Minibinder design against Ostreidae transmembrane protein 254

Target, possibly a single domain of the protein: MADANYFRFVNVGWAILISTGLAVLAWSYHDPEGIPWIFGPLGQLGTFLGKTYPKVIKNIYYGTIVIHVLEALYSIKVCSDKGLSSSATGKWFLQTFVFGFASFLQLNKAKKVKLT

Starting binder, 72 residues: QKEMVKMAVSFMKIYMAIQLIMLINELKEDEEDDDDDEESKEERKPTILMGAIHQSLMYIFMLQLLEEFESQ

In silico complex, binder last:
């Protein structure tokens, strides 16, 4: 059923994976020695790369931001094409900025809103 | 350290494989008969392009890591 306010959260498994990766990446760039031990081997890898290969981490950090911004901007167009409300569009933009491509897996499932 | 670089490359490869699986799942959900209108096809093309861009960037970052490893 079409719904102008359609919004679905990204798959929980993907949300956890992406949030963990982004957190480690941000720490690796800004403060590699400060990565909490709770991240385990991924955190150790982030500390290593941030200290030993900071140029690579910098490129990944900014590349991720650029890609997420572009994807978030494109999500506005997709929401407009589907006839979603401004409120729903804002939710999709924010979610897509945070979770990138994974958000589109849910957004593409939204049915177009038909004229009443 | 060589072992840590190998681990980093392995994680990057796994990420690329997961992205490919996500793209395949998106294509699989696009039923040919039910979603064969022009609007459905237009939505699918940009998503495929985004996936290809992510794969290309991850590959480039892997090459950069390996190049810097050899220079250190």
């Amino acid at each position: 059923m079409a719904d102008a306010n359609y919004f679905r959260f990204v798959n929980v498994g993907w949300a956890i994976l992406i949030s963990t990766g982004l957190a480690v990446l941000a720490w690796s760039y800004h403060d590699p020695e400060g990565i909490p031990w709770i991240f385990g081997p991924l955190g150790q890898l982030g500390t290593f790369l941030g200290k030993t290969y900071p140029k690579v981490i910098k490129n990944i950090y900014y590349g991720t931001i650029v890609i997420h911004v572009l994807e978030a901007l494109y999500s506005i167009k997709v929401c407009s094409d589907k006839g979603l409300s401004s409120s729903a569009t804002g939710k999709w933009f924010l979610q897509t900025f945070v979770f990138g491509f994974a958000s589109f897996l849910q957004l593409n499932k939204a049915k177009k809103v038909k004229l009443t | 350290q060589k072992e840590m670089v190998k681990m980093a490359v392995s994680f990057m490869k796994i990420y690329m494989a997961i992205q490919l699986i996500m793209l395949i799942n998106e294509l699989k959900e696009d039923e040919e008969d039910d979603d064969d209108d022009e609007e459905s096809k237009e939505e699918r093309k940009p998503t495929i392009l985004m996936g290809a861009i992510h794969q290309s960037l991850m590959y480039i970052f892997m090459l950069q890591l390996l190049e810097e490893f050899e220079s250190q």

The site is mostly helical and largely hydrophobic. The binder's first helix lies against target Trp14, Leu45, Phe48, Leu49 and Leu105. Its second helix runs from target Lys82 and Asn108, past Phe101 and Ile67, to Val56 and the loop residue Tyr53. All structures and binding effects here are computed, and none is measured. Each step alters the running best, initially the starting binder, and is compared with it.

Step 1. Binder phenylalanine 11, which rests on target Leu45 from the first helix, goes to aspartate. The modelled interaction gets weaker, and the replacement is dropped. The variant has no reliable placement, probably because a short, charged side chain is a poor substitute for an aromatic ring against leucine.

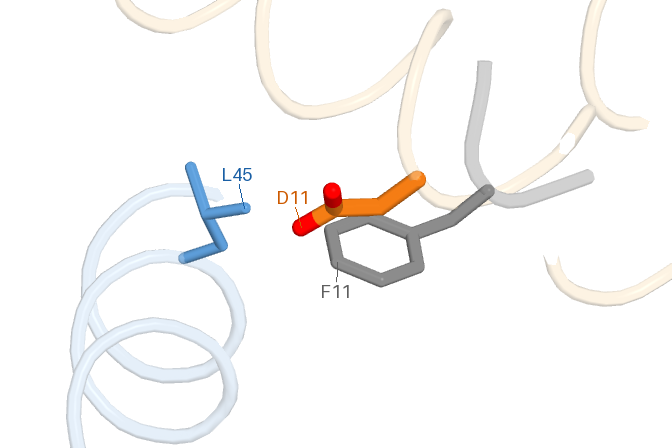
Phenylalanine 11 to aspartate beside target Leu45, with the old side chain gray, the new one orange and target residues blue. These views use one predicted model apiece and draw its polar contacts as dashes; the text goes by what most predictions agree on, which may be fewer bonds.

Step 2. In the second binder helix, leucine 57 to lysine replaces a side chain that touches target Ile67. This is predicted to be harmless but brings no clear gain, so leucine stays. Lys57 lies against target Ile60 and Ile67 and hydrogen-bonds to Thr64. Its long carbon chain likely stands in for leucine while its amine finds a polar partner.

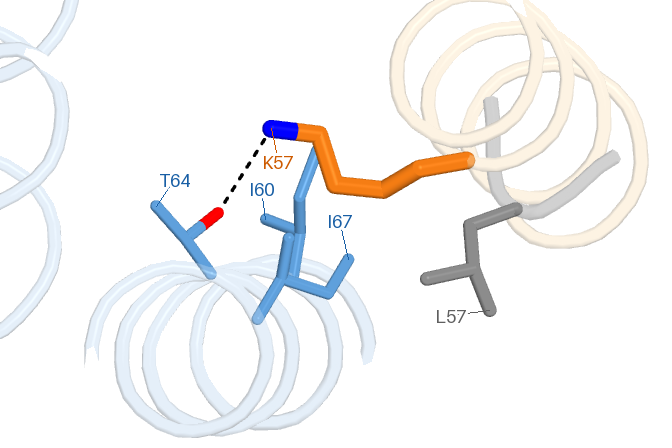
Leucine 57 to lysine, with target Ile60, Thr64 and Ile67.

Step 3. Histidine 54 to alanine removes a ring in the second binder helix that sits against target Phe101. Predicted affinity is lower, and histidine is retained. The model cannot place the variant with confidence. A methyl group is probably too small to fill the ring's space.

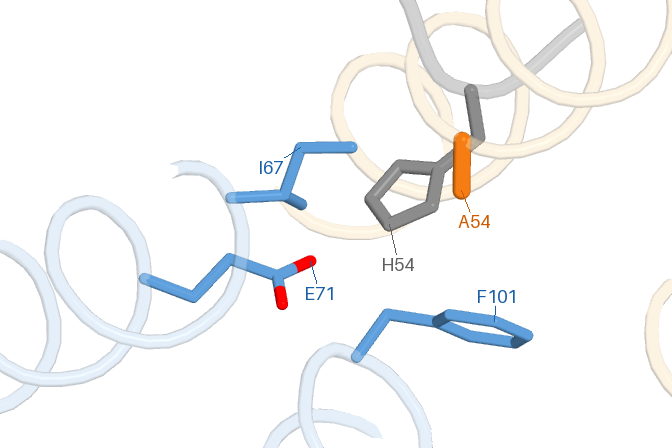
Histidine 54 to alanine, with target Ile67, Glu71 and Phe101.

Step 4. Near the end of the second binder helix, glutamate 68 touches target Tyr53, Lys55 and Val56. Changing it to tryptophan is computed to be unfavorable, and the running best stands. No dependable complex emerges. The ring may be too bulky, or the negative charge near Lys55 may be missed.

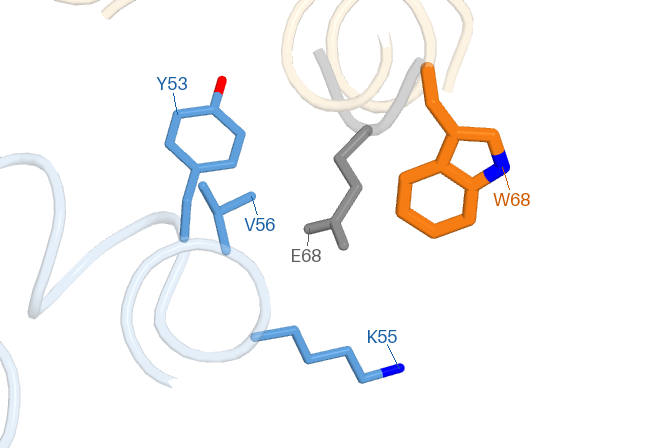
Glutamate 68 to tryptophan, with target Tyr53, Lys55 and Val56.

Step 5. Three binder replacements come together: valine 5 to glutamate, proline 46 to valine and glutamate 68 to arginine. Val5 touches target Phe48 and Tyr53, Pro46 touches Tyr74, and Glu68 meets Tyr53, Lys55 and Val56. The set is predicted to be harmful and is discarded. The binding geometry is uncertain. An acid against aromatic rings and a positive charge near Lys55 are both plausible costs, but they cannot be separated.

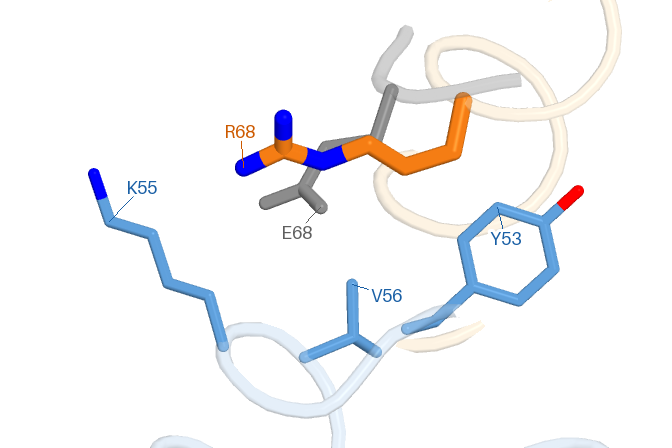
Glutamate 68 to arginine, with target Tyr53, Lys55 and Val56.

Step 6. The binder takes glutamate 39 to alanine, glutamate 68 to aspartate and glutamine 72 to aspartate. Glu39 forms a salt bridge with target Lys112, while Glu68 and the terminal Gln72 both lean on target Tyr53. The modelled interaction weakens, so none is kept. The variant has no trustworthy fit. Losing the salt bridge or shortening the side chains near Tyr53 could each contribute.

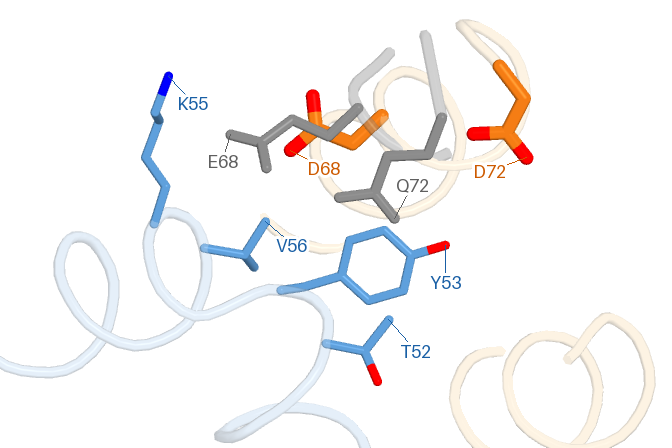
Glutamate 68 to aspartate and glutamine 72 to aspartate, with target Tyr53, Lys55 and Val56.

Step 7. Binder glutamate 68 to leucine puts a medium-sized hydrophobic residue where the acid meets target Tyr53, Lys55 and Val56. Predicted affinity falls, and glutamate stays. Placement is again unreliable. Bulk alone now seems an unlikely explanation, and glutamate's combination of reach and negative charge would fit all the variants here.

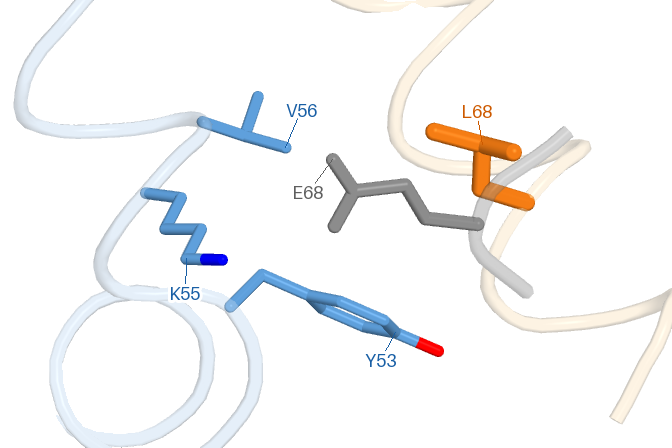
Glutamate 68 to leucine, with target Tyr53, Lys55 and Val56.

Step 8. Phenylalanine 61, lying on target Asn59 and Ile60 from the second binder helix, becomes methionine. The modelled interaction is essentially unchanged, and the replacement is not adopted. Met61 touches the same residues, which suggests that the ring offers nothing special.

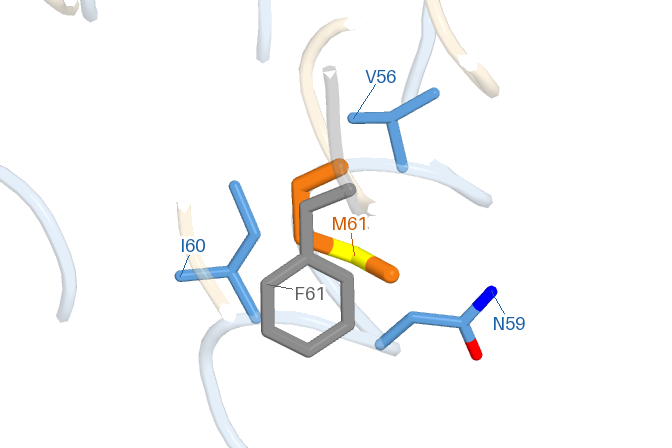
Phenylalanine 61 to methionine, with target Val56, Asn59 and Ile60.

Step 9. Glutamate 26 to aspartate shortens an acid in the first binder helix that contacts target Leu105. The modelled interaction gets stronger, making this the running best. Asp26 keeps that contact and adds a hydrogen bond to target Trp14, and binder Met7 now reaches target Leu45. The shorter side chain may hold its carboxylate more favorably beside the indole NH.

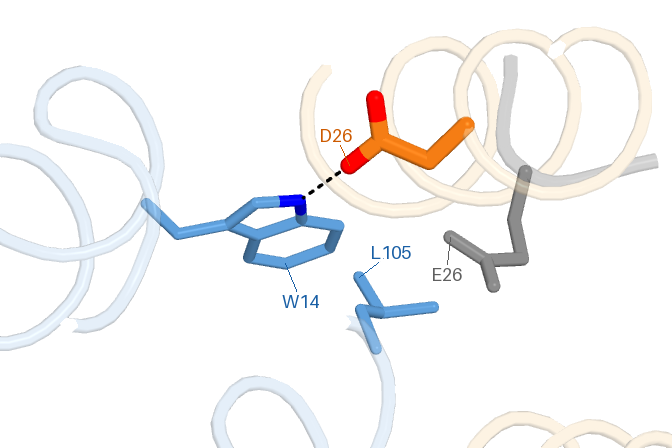
Glutamate 26 to aspartate, with target Trp14 and Leu105 and the old binder laid onto the new pose.

Step 10. Binder phenylalanine 61 to glycine removes the side chain resting on target Asn59 and Ile60. Predicted affinity is higher, and Gly61 is carried forward. It only grazes target Val56 and Ile60. Elsewhere, binder Ile53 meets target Ile67 and binder His54 hydrogen-bonds to target Glu71, although binder Phe69 leaves target Tyr53. Removing bulk that methionine preserved may let the helix settle more favorably.

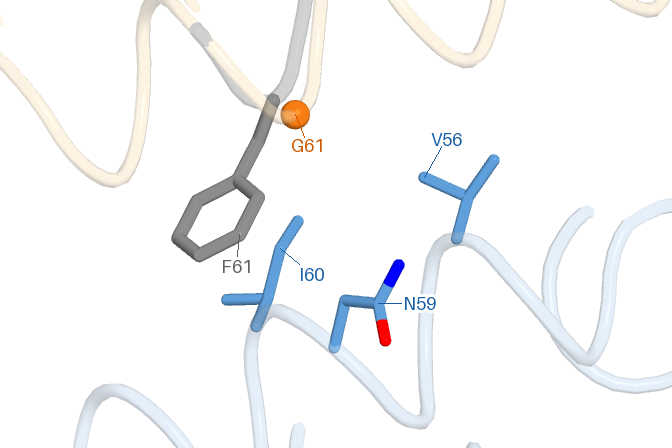
Phenylalanine 61 to glycine, with target Val56, Asn59 and Ile60.

Step 11. Glutamate 43, early in the second binder helix, forms a salt bridge with target Lys82 and touches Asn108. Replacing it with threonine is predicted to be harmful, so glutamate remains. Thr43 still touches Asn108 and makes a backbone hydrogen bond to it, but this apparently cannot repay the lost charge pair.

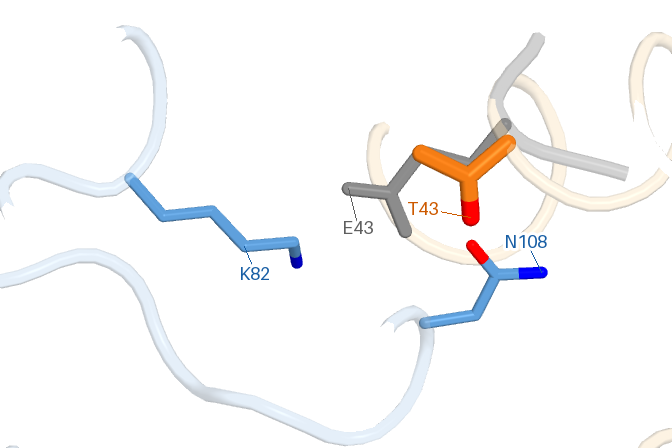
Glutamate 43 to threonine, with target Lys82 and Asn108.

Step 12. The second binder helix receives leucine 57 to tyrosine, methionine 58 to tryptophan and glutamine 64 to leucine. Leu57 lies against target Ile60, Gly63, Thr64 and Ile67, and Met58 brushes Ile60. Binder Gln64 touches target Val56 and hydrogen-bonds to Asn59. The modelled interaction gets much weaker, and the set is rejected. No convincing arrangement is found. The large rings may crowd the helices, and leucine cannot make glutamine's hydrogen bond, but neither effect is isolated.

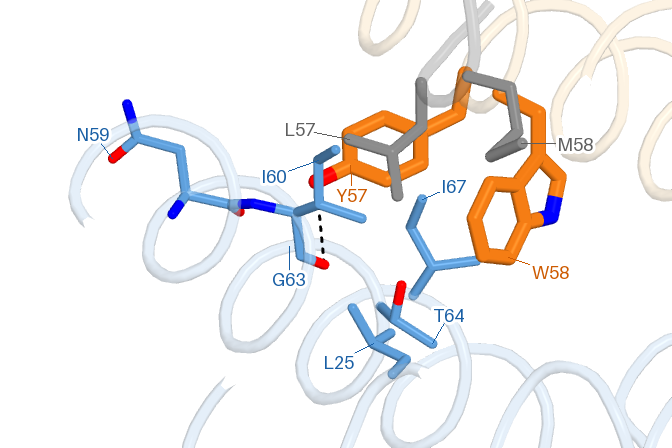
Leucine 57 to tyrosine and methionine 58 to tryptophan, with target Ile60, Gly63, Thr64 and Ile67.

Step 13. Leucine 65 to tyrosine alters a residue of the second binder helix nestled among target Leu49, Tyr53 and Val56. This is computed to be strongly unfavorable, and leucine is kept. The variant's position is uncertain. A longer, rigid ring with a polar tip probably does not fit this hydrophobic recess.

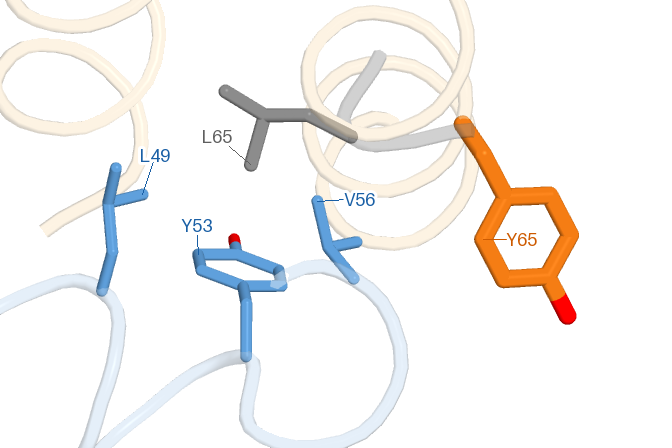
Leucine 65 to tyrosine, with target Leu49, Tyr53 and Val56 and the variant laid onto the earlier design's pose.

Step 14. Glycine 51, in the second binder helix and only just in reach of target Phe101, becomes alanine. The replacement is predicted to be helpful and joins the running best. Ala51 sits against Phe101, while binder Leu23 loses touch with that ring. The methyl likely fills a small gap, and alanine also favors a helix more than glycine does.

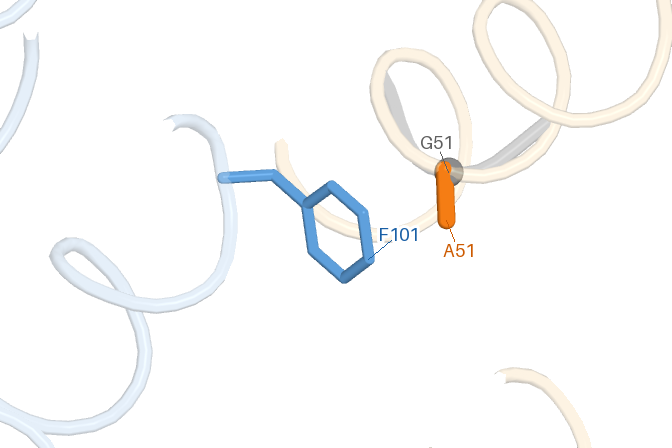
Glycine 51 to alanine, with target Phe101.

Step 15. The binder replacements are alanine 8 to glutamate, aspartate 26 to glutamate and leucine 57 to valine. Ala8 touches target Leu49, Asp26 engages Trp14 and Leu105, and Leu57 spans Ile60, Gly63, Thr64 and Ile67. Predicted affinity is far lower, and all three are dropped. Glu8 puts a charge against target Leu45 and Leu49, and Val57 no longer reaches target Ile60 or Thr64. Either may add to the cost of undoing step 9. Glu26 retains the Trp14 hydrogen bond, so that bond alone does not explain aspartate's earlier advantage.

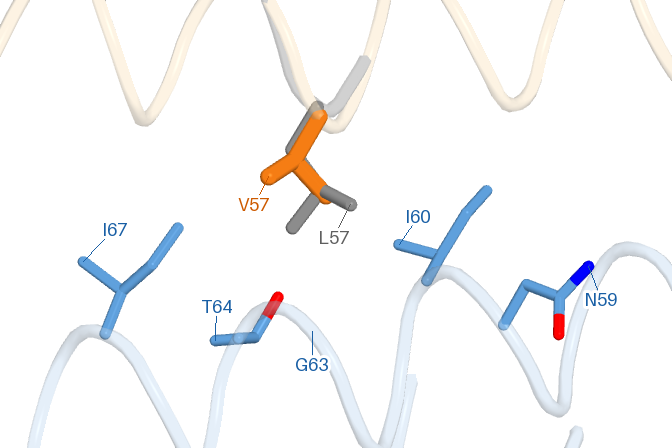
Leucine 57 to valine, with target Ile60, Gly63, Thr64 and Ile67.

Step 16. Binder glutamine 19 goes to aspartate, methionine 22 to isoleucine and glutamate 43 to glutamine. Gln19 touches target Trp14 and Leu17, Met22 touches Gly13 and Trp14, and Glu43 pairs with Lys82 and makes a backbone hydrogen bond to Asn108. The combination is predicted to be very harmful and is set aside. Asp19 and Ile22 reach only Trp14, Gln43 merely touches Asn108, and binder Tyr15 loses its hydrogen bond to the backbone of target Leu17. The missing salt bridge echoes step 11, though the looser first helix may matter too.

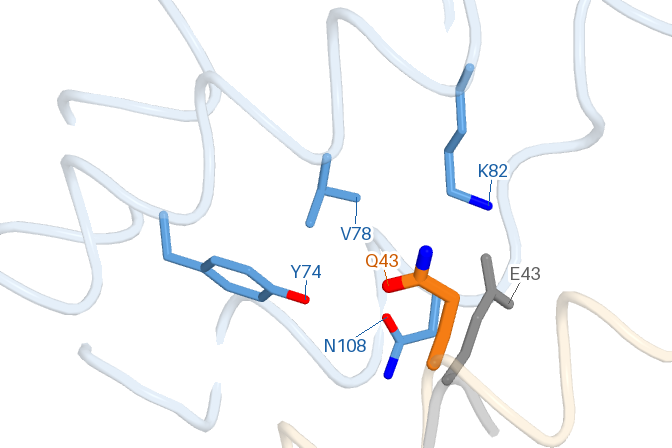
Glutamate 43 to glutamine, with target Tyr74, Lys82 and Asn108.

Step 17. The binder takes glutamate 31 to alanine, lysine 41 to arginine and proline 46 to threonine. Glu31 and Lys41 have no lasting contact with the target, and Pro46 rests on target Tyr74. The modelled interaction strengthens, and all three are kept. Thr46 still touches Tyr74, while Ala31 and Arg41 make no stable target contact. The contacts do not explain the gain, and no single replacement can be credited.

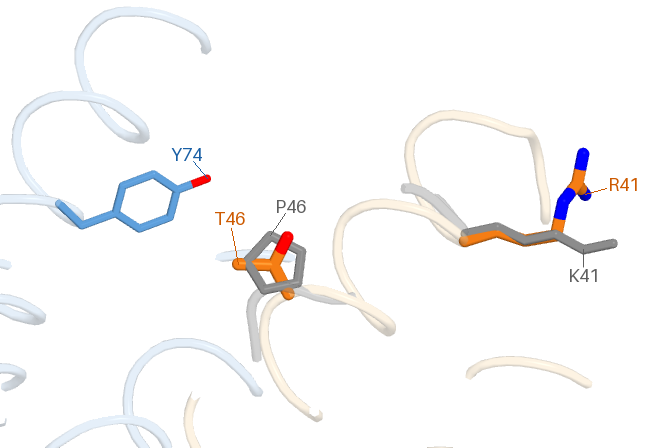
Proline 46 to threonine and lysine 41 to arginine, with target Tyr74.

The best design overall carries Asp26, Ala31, Arg41, Thr46, Ala51 and Gly61. Its predicted affinity is far higher than the starting binder's, and its interface is modelled with confidence.

Final binder: QKEMVKMAVSFMKIYMAIQLIMLINDLKEDAEDDDDDEESREERKTTILMAAIHQSLMYIGMLQLLEEFESQ

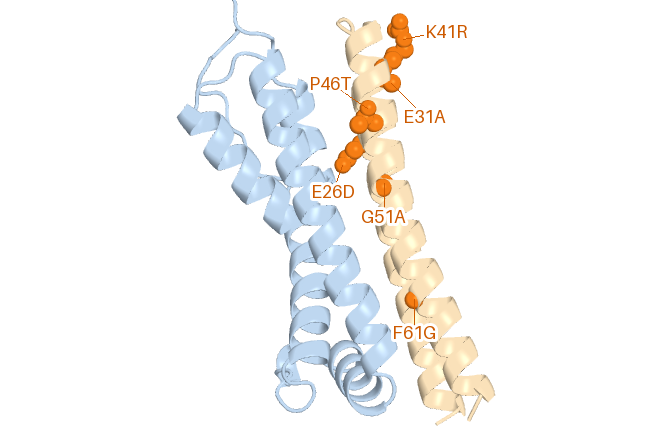
The whole final complex, with the target pale blue, the binder pale orange and side chains that differ from the start as orange spheres.

The predictions favor hydrophobic side chains matched to the space available: binder Phe11 on target Leu45, binder Ala51 against target Phe101, and binder Leu65 among target Leu49, Tyr53 and Val56. Binder position 57 accepts leucine or lysine beside target Ile67, while position 61 does best with no side chain. The favored polar residues are binder Asp26 at target Trp14, binder Glu43 at target Lys82, binder His54 between target Glu71 and Phe101, and binder Glu68 beside target Tyr53.

The predictions argue against an acid at binder position 11, a large ring at 65, trimming His54 to alanine, and giving up the glutamates at 43 and 68. Binder Ala8, Gln19, Met22 and Gln64 also seem worth keeping, though that evidence comes only from combined replacements.